Student: The binder covers a surface of bacterial FabZ (3-hydroxyacyl-[acyl-carrier-protein] dehydratase) made up of a strand edge, short stretches of helix and the neighboring loops. It is a minibinder of 77 residues.

The target sequence is: MNVTEIMQYLPHRYPFLLIDRVLDIDLEGQKITAMKNVTFNEPFFQGHFPGHPIMPGVMIVEAMAQVGGVLGLKLLQHEGHSTDNCLIYFMTVDKTKFRVPVVPGDTLTFKIHMTRRKGAICQLEAQAFVDDEMVCESQLKAMIKVNGDA

The starting design is: GEPFSYGEYEKAPPFSSVAEPLKEGTLSVDEIVEIMKESGFKPSENYLNELKYLLVKFKILSKEEAEEFVKKIKENQ

Here is the predicted structure of the unmutated complex.
């Protein structure tokens, strides 16, 4: 799934759409793998930090939430819903740990697993990797709204 | 310089949940602060520093507006 296909699921656009590709979706396992190349000309490197570029943790977590959003919408589509009728709101990020700094030249691989779904509320476990080393992990909570499910 | 910009986050909203309503004008700074208070969020200093920086970097808030926003979040913790 390339970025043009991702835009059919996510409302995010340049420069806030952070996902470059979806690599795999396991609907039965409720898992998704996606990736982002980290390049020096991204706008947040200008001041974070001068002479010492490190990707902001907030942006890593945001990318993981966007990957989770694709998974959630793919699951709803598999259940027979149109993506035009569905919204996903990420409410919380919790138990977030950053283990290794992410720098220009890195490729982030995201692995997101929806572990629980109760009504409109979803819980997801999120992990980010560079060269098979975990650089970030977090727990995400989102609300899914399907039109007509008031 | 600083070798790490982050450590562990306390419970907090993701960036887009703050940034998009501000960019679109659907929520004010004060409304987002109140939502964070009602949700019991106590964001870490690292989260708040990055949030402030990114809101200014992406021209969602002015530097002065972003500083006031973070100040209000801290005052409600």
């Amino acid at each position: 799934m390339n970025v043009t296909e991702i835009m059919q699921y996510l409302p995010h656009r340049y420069p806030f759409l952070l996902i470059d590709r979806v690599l795999d979706i396991d609907l039965e396992g409720q898992k998704i793998t996606a990736m982002k190349n980290v390049t020096f000309n991204e706008p947040f490197f200008q001041g974070h930090f001068p002479g010492h570029p490190i990707m902001p943790g907030v942006m890593i977590v945001e990318a993981m939430a966007q990957v989770g959003g694709v998974l959630g919408l793919k699951l709803l589509q598999h259940e027979g819903h149109s993506t035009d009728n569905c919204l996903i709101y990420f409410m919380t990020v919790d138990k977030t740990k950053f283990r290794v700094p992410v720098v220009p030249g890195d490729t982030l691989t995201f692995k997101i697993h929806m572990t629980r779904r109760k009504g409109a509320i979803c819980q997801l476990e999120a992990q980010a990797f560079v060269d098979d080393e975990m650089v970030c992990e977090s727990q995400l909570k989102a609300m899914i709204k399907v039109n007509g499910d008031a | 310089g600083e070798p790490f910009s982050y450590g562990e986050y306390e419970k907090a909203p993701p960036f887009s949940s703050v940034a998009e309503p501000l960019k679109e004008g659907t929520l004010s700074v004060d409304e987002i602060v109140e939502i964070m208070k009602e949700s019991g969020f106590k964001p870490s200093e690292n989260y708040l520093n990055e949030l402030k920086y990114l809101l200014v970097k992406f021209k969602i808030l002015s530097k002065e507006e972003a500083e006031e926003f973070v100040k209000k979040i801290k005052e409600n913790q």

Tutor: The structures and outcomes we discuss are all computed, so experiments might show something different.

Student: The first step pairs F4A with S16T. In the binder, loop residue Phe4 rests against the target's Val100 and Pro101, while Ser16 in the first helix hydrogen-bonds to the target's Glu62. How would these mutations change engagement?

Tutor: They are predicted to strengthen it, and both are kept. Ala4 has no stable contact, while Thr16 preserves the bonds to Glu62 and packs against it and the target's His12. The added methyl group may improve the fit, but neither mutation can be credited alone.

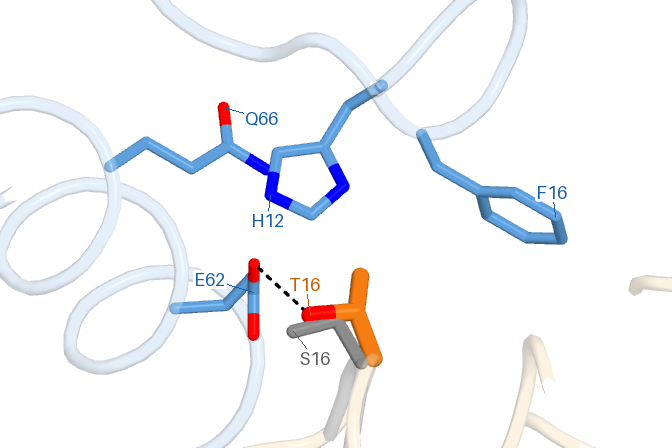
S16T, with the old side chain in gray, the new in orange, and the target's His12, Phe16, Glu62 and Gln66 in blue. Throughout, dashed lines are the polar contacts of just the one model drawn; the text goes by what most predictions agree on, which may be fewer bonds.

Student: Lys57, in the binder's third helix, touches the target's Pro43 and hydrogen-bonds to its Gln46. Is the effect of K57N on affinity positive, negative or null?

Tutor: Positive in the prediction, so it carries forward. Asn57 hydrogen-bonds to the target backbone at Pro43 and Phe44. A short amide probably suits those fixed partners better than a long, flexible lysine.

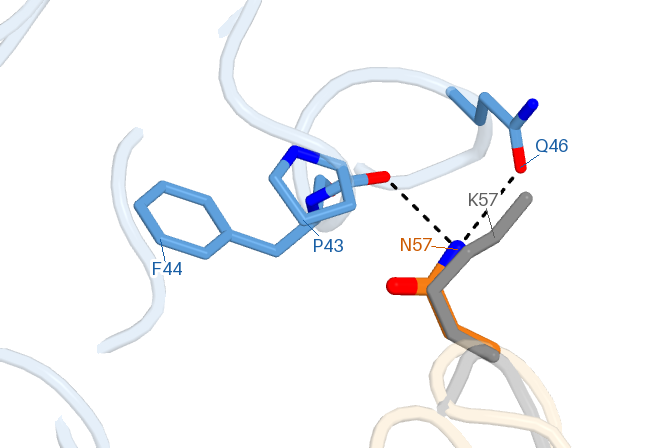
K57N beside the target's Pro43, Phe44 and Gln46.

Student: The binder's loop residue Tyr6 contacts the target's Ile54, Phe98 and Val102. Glu50, in the third helix, lies against the target's Pro56 and Val58 and hydrogen-bonds to its backbone at Gly57 and Val58. What is expected from Y6V with E50K?

Tutor: Probably greatly diminished binding, so both are dropped. The binder can no longer be placed reliably. Losing the aromatic ring, reversing the charge or both could be responsible.

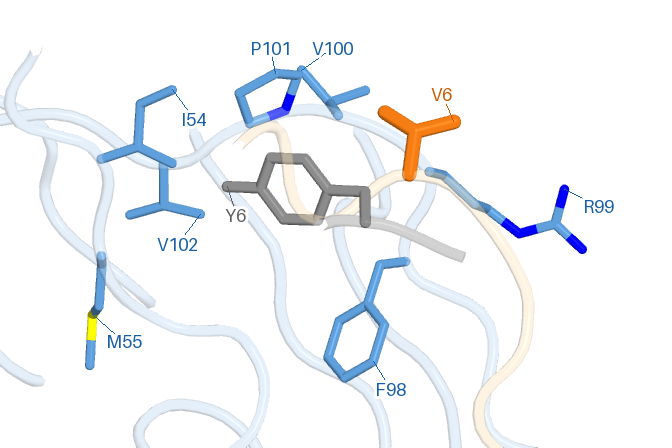
Y6V with target residues including Ile54, Phe98 and Val102.

Student: Ala12, in a binder loop, makes a backbone-to-backbone hydrogen bond with the target's Val93. How would A12V change engagement?

Tutor: It strengthens modelled engagement and joins the best design so far. Val12 keeps the bond and now packs against Val93, while the binder's Tyr9 and Lys11 gain hydrogen bonds to the target's Lys95 and Asp94, respectively. Valine favors an extended backbone, which may align this segment with the target strand.

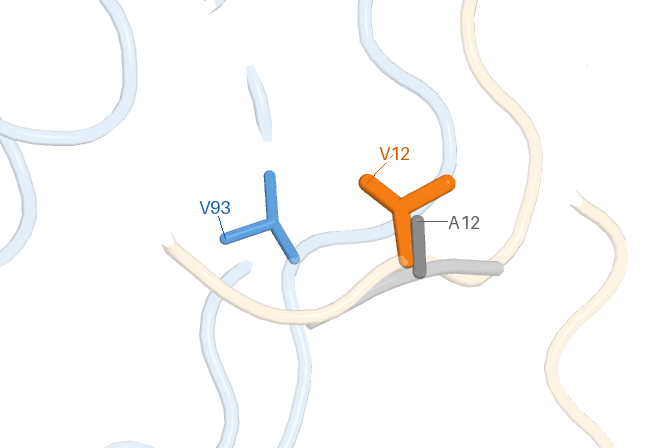
A12V next to the target's Val93.

Student: Leu54, in the binder's third helix, sits on the target's Pro56, Val58 and Met59. Is the effect of L54I positive, negative or null?

Tutor: Strongly negative for predicted affinity, so leucine stays. Ile54 still meets Pro56 and Met59, but both it and the binder's Phe15 lose Val58. Branching closer to the backbone seems to fit this hydrophobic patch poorly.

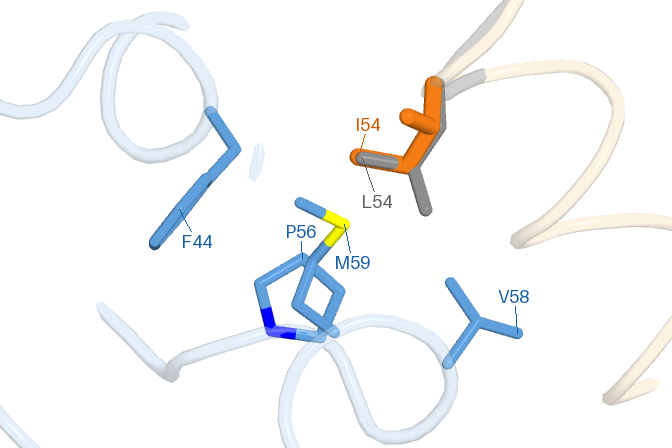
L54I among the target's Phe44, Pro56, Val58 and Met59.

Student: Tyr9, on the binder's strand, touches the target's Gly57, Val58, Val61, Thr96 and Phe98, and hydrogen-bonds to its backbone at Val58, Lys95 and Thr96. What is the expected outcome of Y9I?

Tutor: Probably diminished binding, and it is set aside. Ile9 only grazes the target's Asp94, and the binder's Val12 loses its packing. Isoleucine apparently cannot replace the reach of the ring and its hydroxyl.

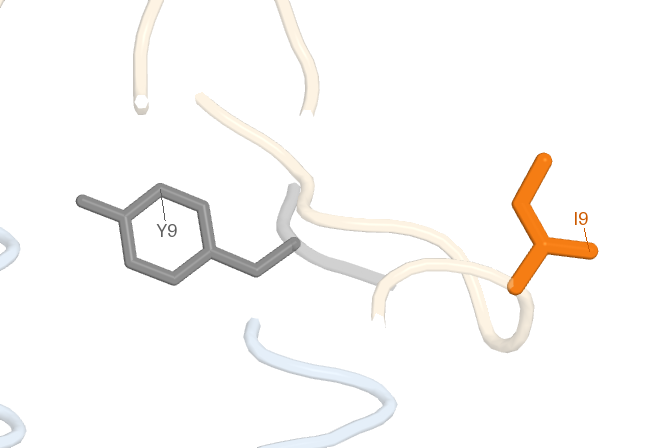
Y9I, with the old binder laid onto the new pose and no target residue near enough to draw.

Student: How would E50R alone change engagement, given the glutamate's bonds to the target's Gly57 and Val58?

Tutor: It weakens predicted engagement sharply, leaving no dependable placement, so Glu50 stays. Those target residues begin a helix, where exposed backbone NH groups welcome a negative charge. Arginine likely cannot fill that role, and neither could the earlier lysine.

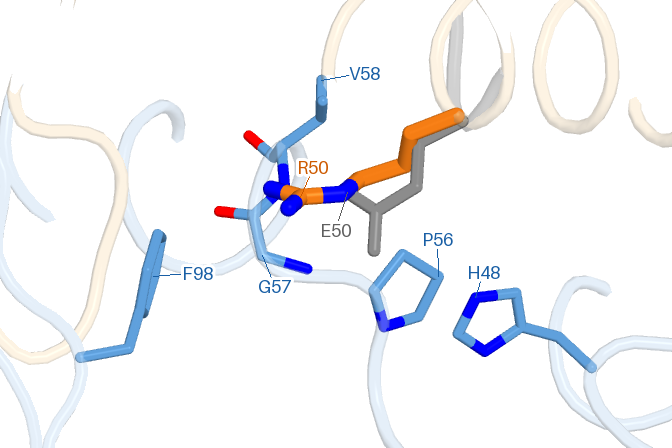
E50R laid onto the earlier design's pose, with the target's His48, Pro56, Gly57, Val58 and Phe98.

Student: The binder's Val12 both bonds to and packs against the target's Val93. Which way does V12E move affinity, if at all?

Tutor: The computed effect is strongly negative, so valine remains. Glu12 holds the backbone bond but loses the packing, and the neighboring hydrogen bonds gained with valine disappear. A charged side chain is probably a poor partner for this nonpolar spot.

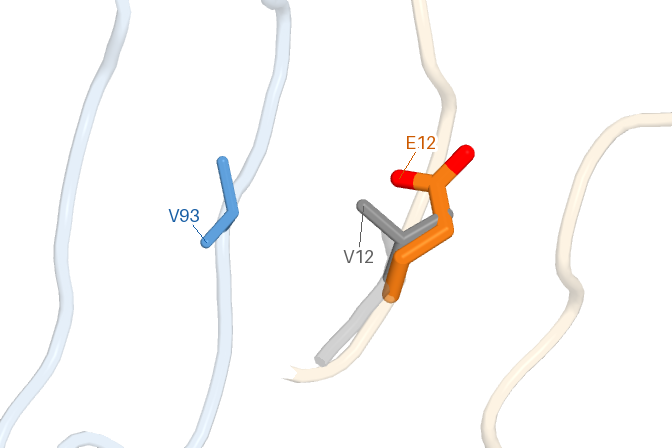
V12E beside the target's Val93.

Student: Back at the binder's Tyr9, which bridges the target's Val58 and Phe98, what should we expect from Y9N?

Tutor: Probably weaker binding than the best design so far, so it is discarded. Asn9 just brushes the target's Asp94, and the binder's N-terminal contacts rearrange. Polarity without the ring seems insufficient.

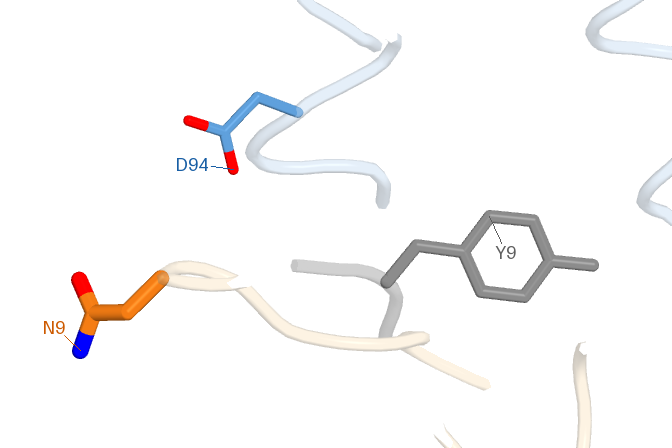
Y9N near the target's Asp94, with the old binder laid onto the new pose.

Student: Ala19, in the binder's first helix, scarcely reaches the target's Phe16. How would A19I change engagement?

Tutor: It is predicted to weaken it greatly, so alanine stays. Ile19 does pack against Phe16, but the binder loses Val12's packing and its hydrogen bonds to the target's His12 and Lys95. The extra bulk may nudge the binder out of position.

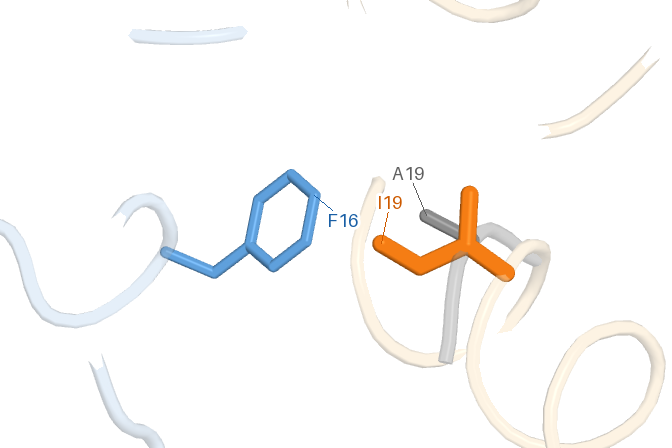
A19I next to the target's Phe16.

Student: In the best design so far, Ala4 touches the target's Pro101. Is A4I positive, negative or null for affinity?

Tutor: About null, as modelled, and Ala4 is retained. Ile4 contacts the target's Ile54 instead, suggesting that this end of the binder can trade one contact for another.

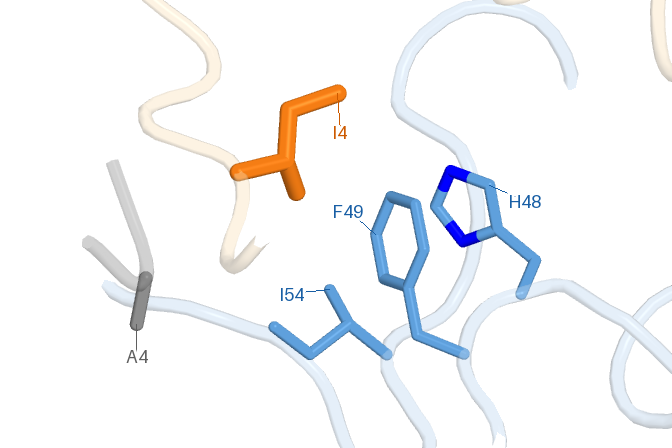
A4I with the target's His48, Phe49 and Ile54, the old binder laid onto the new pose.

Student: What is expected from Y9H, at the binder tyrosine that packs between the target's helix and strand?

Tutor: Probably diminished binding, so Tyr9 stays. His9 still meets the target's Val58, Thr96 and Phe98, but loses Gly57, Val61 and the hydrogen bonds to Val58 and Lys95. Together with isoleucine and asparagine, this suggests that the site favors a large ring tipped with a hydroxyl.

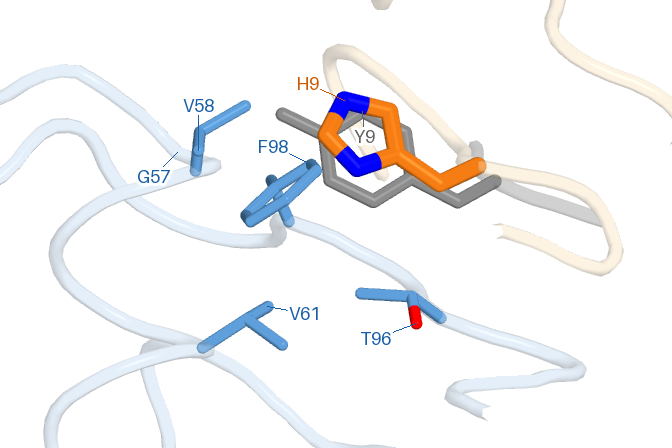
Y9H among the target's Gly57, Val58, Val61, Thr96 and Phe98.

Student: Phe41, in a binder loop, leans on the target's Thr92. How would F41L change engagement?

Tutor: It leaves predicted engagement about unchanged and is not adopted. Leu41 touches Thr92 too, so this contact does not appear to need an aromatic ring.

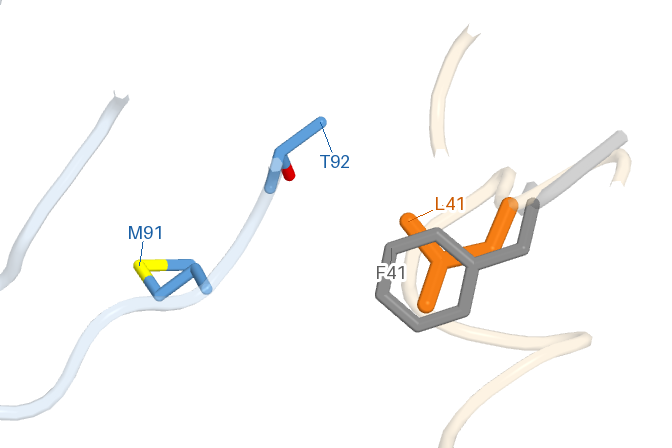
F41L beside the target's Met91 and Thr92.

Student: V12W replaces the binder valine lying against the target's Val93. Is the effect positive, negative or null?

Tutor: Negative for computed affinity, so it is dropped. Trp12 keeps the Val93 contacts and reaches the target's Thr96, but the binder's Tyr6 loses its hold on the target's Ile54, Met55 and Gly57. Accommodating the large ring may displace that loop.

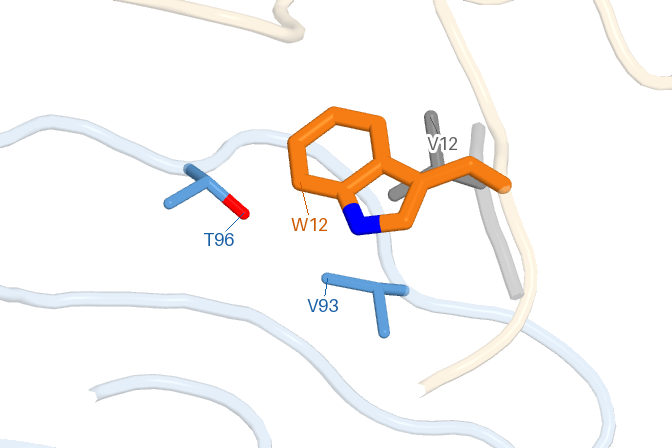
V12W with the target's Val93 and Thr96.

Student: The binder's loop residue Lys11 touches the target's Thr92, and its backbone hydrogen-bonds to the target's Asp94. What is the expected outcome of K11D?

Tutor: Probably reduced binding, so lysine stays. Asp11 keeps that bond and adds a backbone bond to the target's Val93, but loses Thr92. The binder's Glu10 also ends up near Asp94, so repulsion between acids is a plausible cause.

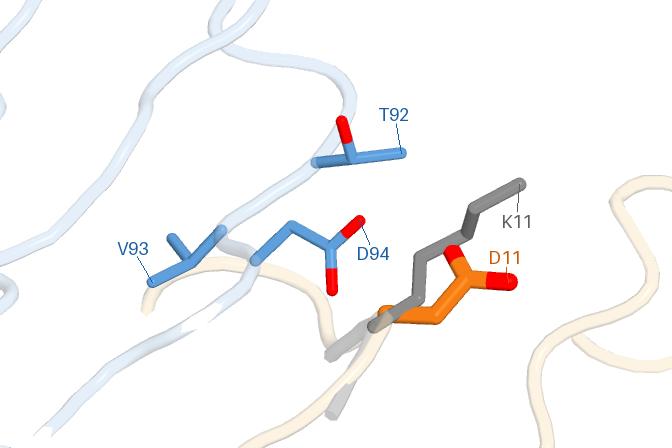
K11D alongside the target's Thr92, Val93 and Asp94.

Student: How would V12L change engagement where the binder's valine meets the target's Val93?

Tutor: It weakens engagement in the prediction and is not kept. Leu12 retains only the backbone bond, and the binder's Tyr6 loses contacts as it does with tryptophan. Across the variants here, valine's compact, beta-branched shape seems to matter more than hydrophobicity alone.

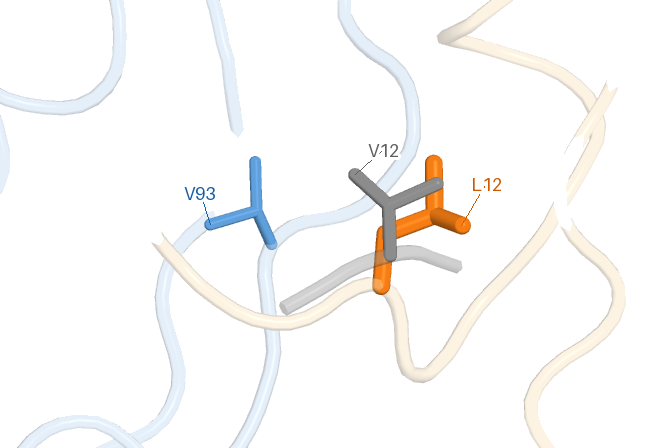
V12L near the target's Val93.

Student: Which design is best overall?

Tutor: The one carrying F4A, A12V, S16T and K57N. It is predicted to bind far better than the starting design, and its interface is modelled with confidence.

Its sequence is: GEPASYGEYEKVPPFTSVAEPLKEGTLSVDEIVEIMKESGFKPSENYLNELKYLLVNFKILSKEEAEEFVKKIKENQ

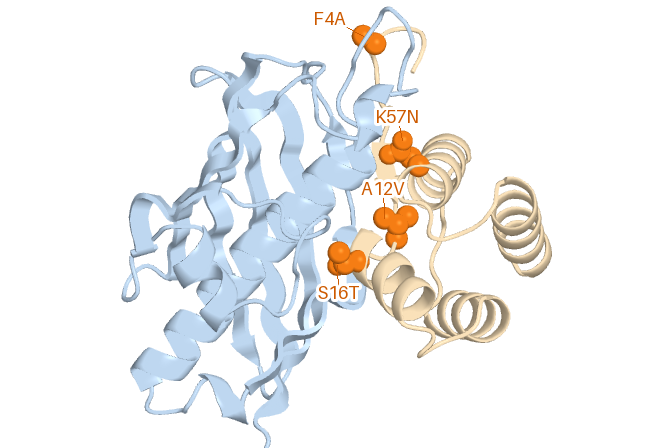
The whole final complex, with the target in pale blue, the binder in pale orange and side chains that differ from the start as orange spheres.

Student: What does this target want from a binder?

Tutor: Along the target's strand edge, the predictions favor backbone pairing, with tyrosine at binder position 9 and compact valine at 12. At the start of the target's helix, they favor glutamate at binder position 50 to accept hydrogen bonds and leucine at 54 for packing. A short amide suits position 57, and threonine fits at 16, though it is never tested alone. The binder's Phe15, Tyr53 and Phe58 supply aromatic contacts that no step probes, while positions 4 and 41 tolerate the hydrophobic swaps tried.

The predictions disfavor a positive charge at binder position 50, an acid at 11 or 12, isoleucine at 54, smaller residues at 9, and extra bulk at 12 or 19, where a new local contact can come at the cost of others across the interface.